# Side-chain changes in a minibinder for a bacterial NUDIX hydrolase

The target is a bacterial NUDIX hydrolase.

Target sequence: MAEAEFARPIVTVDIVLLTLHEGKLCVALLQRPAEPFAGVPALIGGYVHTDEDPDAEAVARRILRSKAGLEGIFFEQLRTFASARRDPRDWSVSIAYFALVPRGALEGSASLLELRPVEAAGKLPFDHNEIVDAALERLRGKGAYSTIPARLLPAVFTMSELQAVYETVMGERLDPSAFRRKINDLDLLEVVEGEKRQTERARRPTTLYRLKTPIAVFDRRL

Starting binder: SEERYRRLRAELLALARRLIEKARRNGGMEEAFEKARSVIENTSDDADIVDLEINIRYVRRLLR

All structures and binding effects here are predicted by computation, not measured in a laboratory.

## Helix 3 and the target's Arg89

The first mutant, N55W/R57N, leaves predicted binding about the same. The binder's Asn55 hydrogen-bonds to target Arg89, whereas Trp55 lies against Arg89 and Glu35. Binder Asn57 loses a salt bridge to target Asp90 but also removes a positive charge near target Arg8. These trades may cancel, and the starting design remains the incumbent, the best so far and the basis for the next mutant.

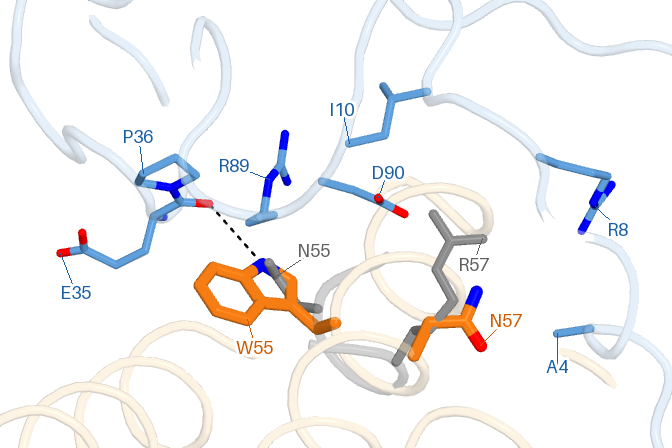
N55W/R57N near target Arg8, Glu35, Arg89 and Asp90, with old side chains gray, new ones orange and target residues blue. Throughout, dashed lines are the polar contacts of just the one model drawn; some don't hold up in repeat predictions, and the text doesn't count them.

With D51F/I54W, predicted binding is much weaker. Binder Asp51 normally forms a salt bridge with target Arg89 and a hydrogen bond with Tyr47, while binder Ile54 nestles among target Ile10, Tyr47 and Arg89. Two bulky rings may not fit here, though the mutant cannot be placed reliably enough to tell.

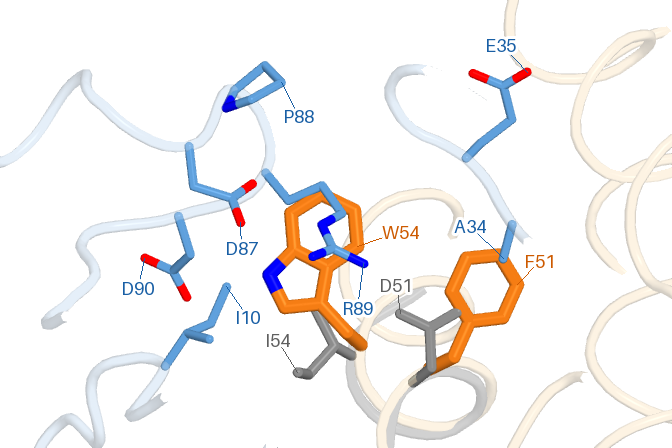
D51F/I54W laid onto the incumbent's pose, near target Ile10, Glu35 and Arg89.

I54K/Y58F also brings a large predicted loss. It puts a charge in the binder's hydrophobic contact at 54 and removes the hydroxyl from Tyr58, which rests against target Arg89. Burying lysine is plausibly costly, but the pose is uncertain and neither change is isolated.

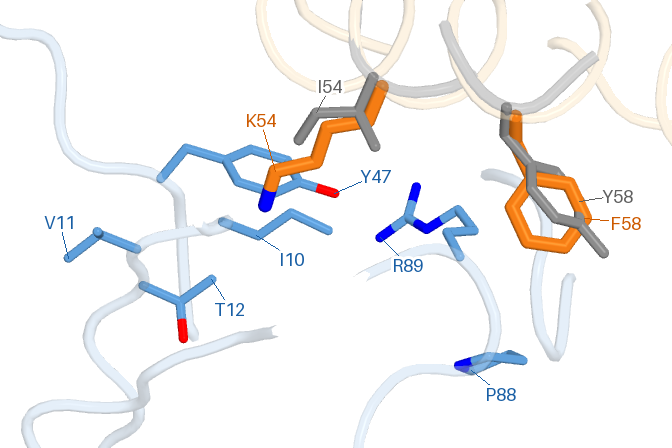
I54K/Y58F laid onto the incumbent's pose, near target Ile10, Tyr47 and Arg89.

Y58D alone makes predicted binding weaker. An acid might seem a natural partner for target Arg89, yet no dependable pose emerges. The broad face of tyrosine may suit this spot better than a short, charged side chain.

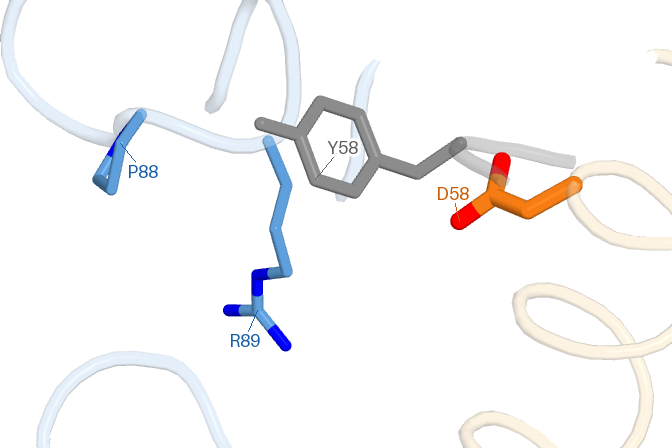
Y58D beside target Pro88 and Arg89.

Y58S gives a predicted loss too. Serine offers a hydroxyl but no ring to lay against target Arg89, and the binder's placement is again unclear. This suggests that tyrosine's contact surface matters.

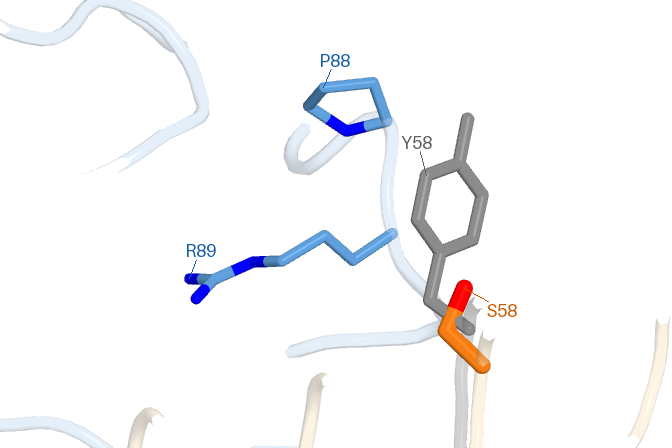
Y58S beside target Pro88 and Arg89.

## Helix 2, the loop and helix 3

For S38T/R61L, predicted binding is much weaker. In the incumbent, Ser38 hydrogen-bonds to target Glu35, while Arg61 bonds to the backbone of target Arg89 and pairs with Asp90. Leucine can make neither of arginine's polar contacts, but with no reliable pose, threonine cannot be ruled out as a cause.

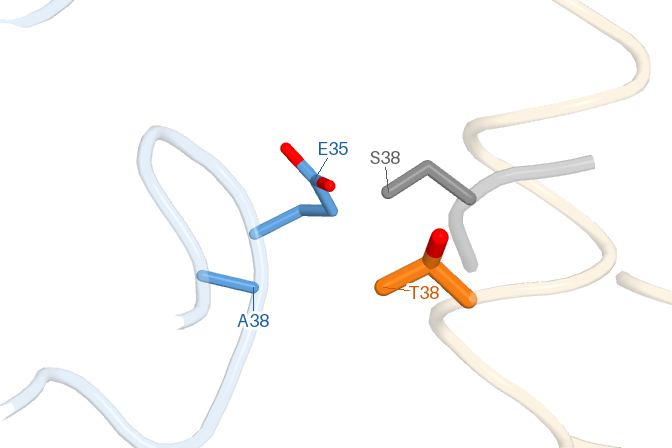
S38T near target Glu35 and Ala38.

S44W makes no real difference to predicted binding. Ser44, in the binder's loop, only grazes target Pro33. Tryptophan spreads over target Gln31, Pro33 and Gly39, with a backbone hydrogen bond to Pro33, and binder Asp51 gains a salt bridge to target Arg32. The added contacts do not explain the flat result, and Ser44 stays.

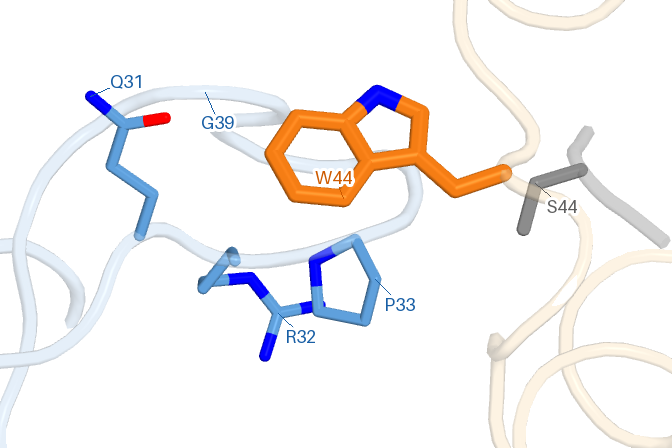
S44W near target Gln31, Arg32, Pro33 and Gly39.

A large predicted loss follows S38N/D48I. Binder Asp48 leans on target Tyr47 and hydrogen-bonds to His49, a bond isoleucine's side chain cannot make. The longer binder Asn38 may also fit poorly beside target Glu35. The pose is unresolved, and either change could be responsible.

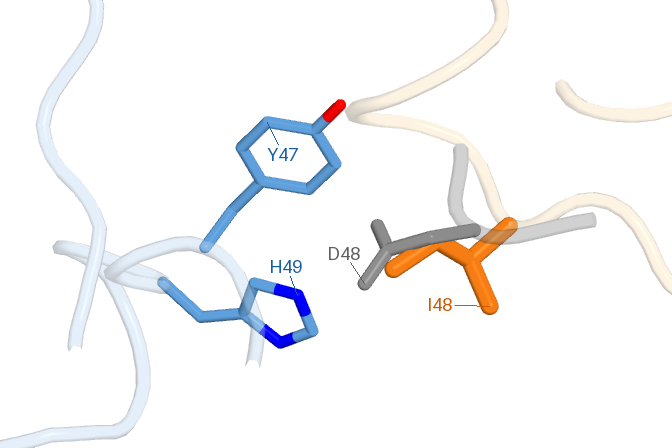
D48I laid onto the incumbent's pose, beside target Tyr47 and His49.

R57N/Y58I leaves predicted binding much weaker, with no trustworthy placement. The binder loses both a charge that pairs with target Asp90 and the ring against Arg89. R57N was tolerated alongside N55W, so suspicion falls on replacing tyrosine, although both changes may contribute.

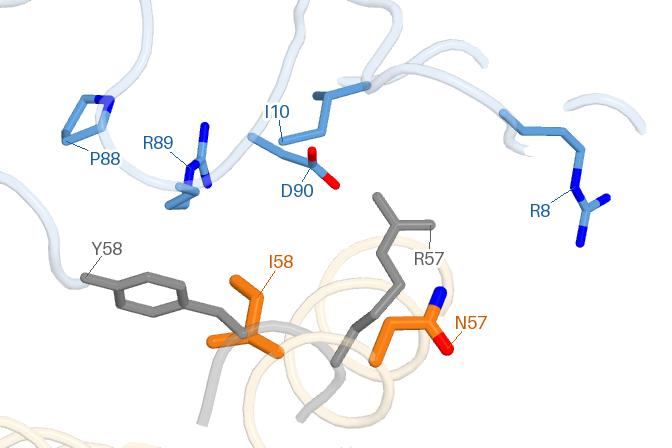
R57N/Y58I near target Arg8, Arg89 and Asp90.

Predicted binding holds about level with N42T/V50I. Binder Ile50 keeps valine's contact with target Tyr47 and also reaches His49. However, binder Thr42 only brushes target Ala38, where asparagine sits closely, and binder Arg61 loses its salt bridge to target Asp90. The effects may offset each other, and neither change is kept.

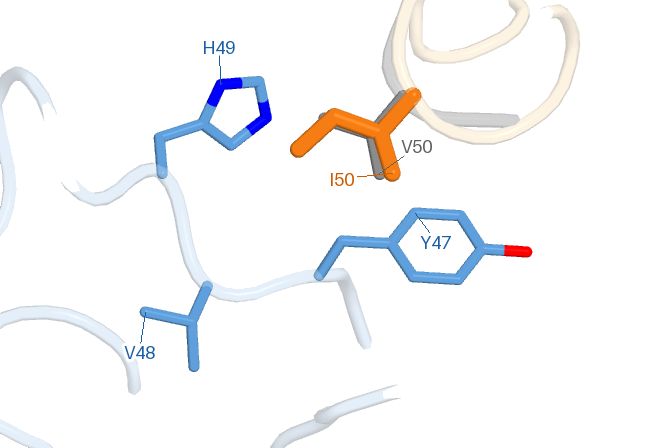
V50I beside target Tyr47, Val48 and His49.

D48Y/I54V is likewise neutral for predicted binding. Binder Tyr48 rests on target His49 and hydrogen-bonds to Glu52 instead, while binder Val54 keeps isoleucine's partners. The pose shifts, adding contacts with target Glu35, Ala34 and the Arg8 backbone but breaking the polar bonds of binder Ser38 and Asp51. The starting design remains the incumbent.

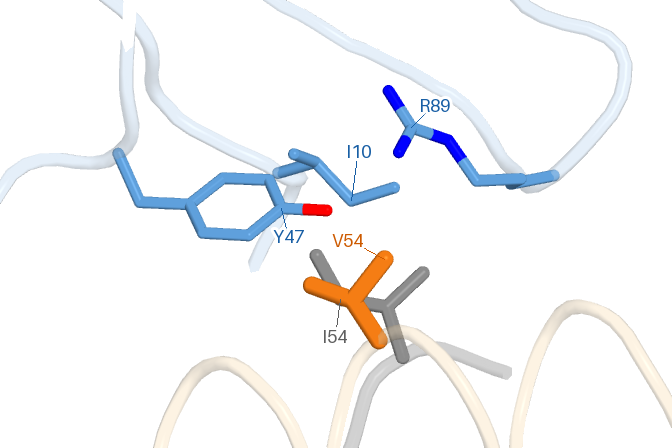
I54V among target Ile10, Tyr47 and Arg89.

## Between the target's Arg32, Glu35 and Arg89

With D51E, predicted binding is stronger. Binder Glu51 retains aspartate's contacts with target Tyr47 and Arg89, adds a salt bridge to Arg32 and touches Ala34. The extra methylene probably lets the acid reach both arginines. Binder Arg57 also no longer sits close to the like charge of target Arg8. This mutant becomes the incumbent.

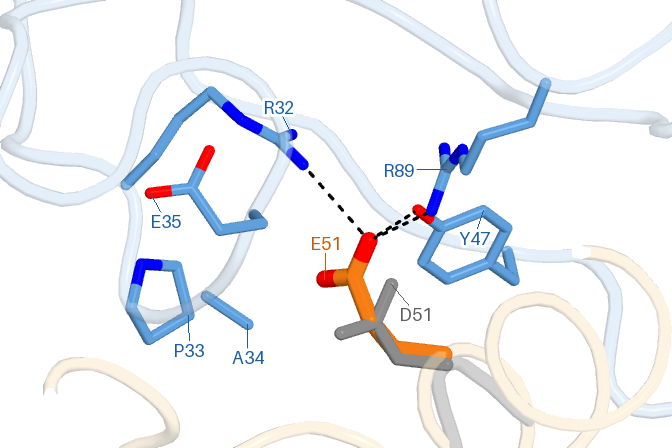
D51E among target Arg32, Ala34, Tyr47 and Arg89.

Y5R/S38G produces a predicted gain. Binder position 5, in helix 1, has no lasting target contact before or after. Gly38 gives up serine's hydrogen bond to target Glu35, and binder Asn42 now bonds to that glutamate. Removing the side chain may allow this rearrangement, but an indirect effect of Arg5 is possible. Both changes carry forward.

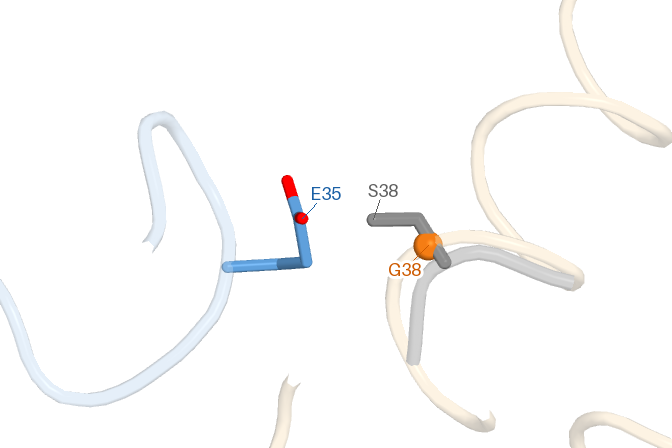
S38G beside target Glu35.

D48Q/E51M results in a large predicted loss and an uncertain pose. Methionine cannot form binder Glu51's salt bridges to target Arg32 and Arg89, and glutamine removes the binder's charge beside target His49. Losing these acids next to a basic patch is a likely cause, though their shares cannot be separated.

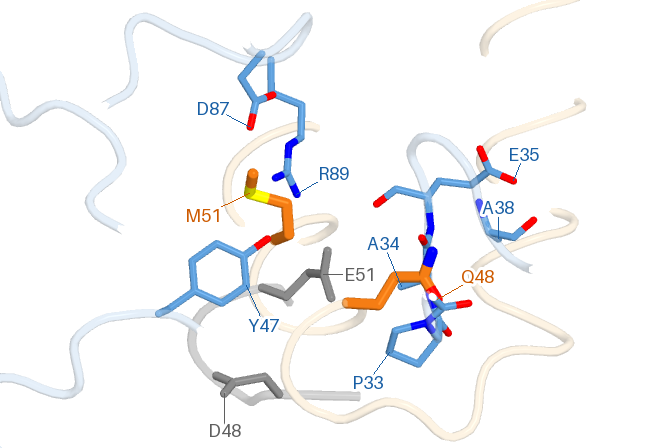
D48Q/E51M laid onto the incumbent's pose, near target Arg32, Tyr47 and Arg89.

K35F/S44D makes predicted binding stronger. Binder Lys35 has no consistent partner, whereas Phe35 settles against target Glu35, Pro36 and Arg89. Binder Asp44 loses the backbone hydrogen bond that serine makes to target Pro33 in the incumbent. A ring covering proline and the carbon stems of charged residues plausibly explains the gain, but K35F is not tested alone. Both changes join the incumbent.

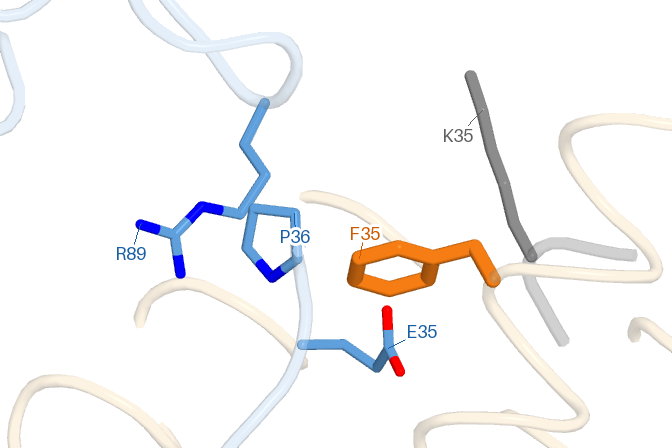
K35F near target Glu35, Pro36 and Arg89.

Y58Q yields a predicted loss. Binder Gln58 still lies against target Arg89, and binder Arg57 is no longer near the like charge of target Arg8, so the contacts alone do not explain it. As with aspartate and serine, the result suggests a preference for tyrosine's broad, rigid ring.

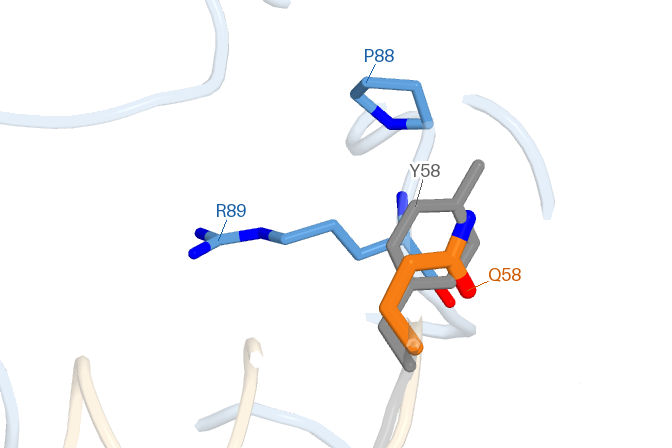
Y58Q beside target Pro88 and Arg89.

Under N42M/E51K, predicted binding is much weaker. Binder Lys51 still touches target Tyr47 but loses the hydrogen bond to it and the salt bridges to Arg32 and Arg89, which probably now repel it. Binder Met42 loses asparagine's hold on target Glu35 and Ala38, and binder Val39 and Asn55 also lose contacts with Glu35. Both changes may contribute, and neither is kept.

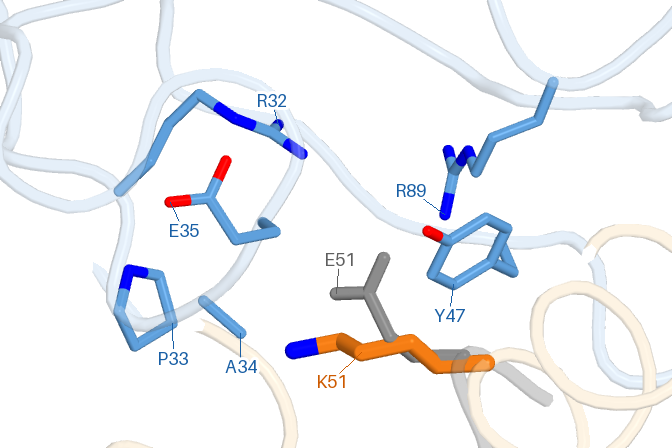
E51K near target Arg32, Tyr47 and Arg89.

## The whole interface

The best design carries Y5R/K35F/S38G/S44D/D51E. Its predicted binding is much stronger than the starting design's, and its interface is modelled with confidence.

Final binder: SEERRRRLRAELLALARRLIEKARRNGGMEEAFEFARGVIENTDDDADIVELEINIRYVRRLLR

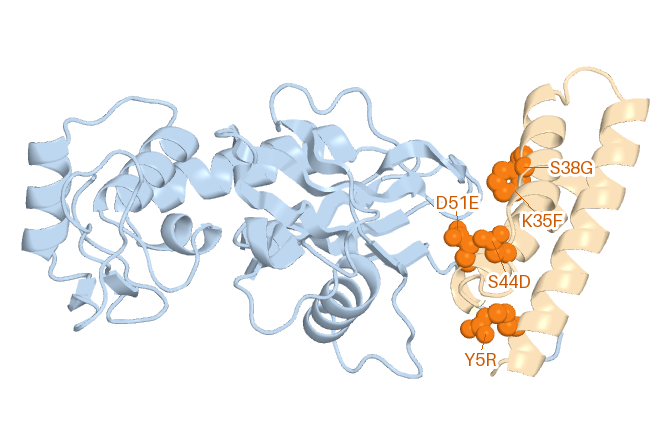
The final complex, with the target pale blue, the binder pale orange and side chains that differ from the start as orange spheres.

The predictions favor a binder that surrounds the target's Arg89 and Tyr47, mainly from helix 3. Binder position 51 does best with glutamate, long enough to pair with both target Arg32 and Arg89. Positions 50 and 54 suit compact hydrophobic side chains against target Tyr47, and 58 prefers tyrosine to every replacement tried. Binder Asn55 hydrogen-bonds to target Arg89, while arginines at 57 and 61 pair with target Asp90.

Around this core, the favored binder has phenylalanine at 35 against target Pro36, glycine at 38, Val39 and Asn42 meeting target Glu35, and Asp48 bonding to target His49. Support for these comes only from modelled contacts and paired changes.

The predictions argue against replacing the ring at 58 and, on the evidence of paired changes, against a nonpolar or positive residue at 51, a bulky or charged one at 54, or leucine at 61. Extra contact alone, as with tryptophan at 44, need not bring a predicted gain.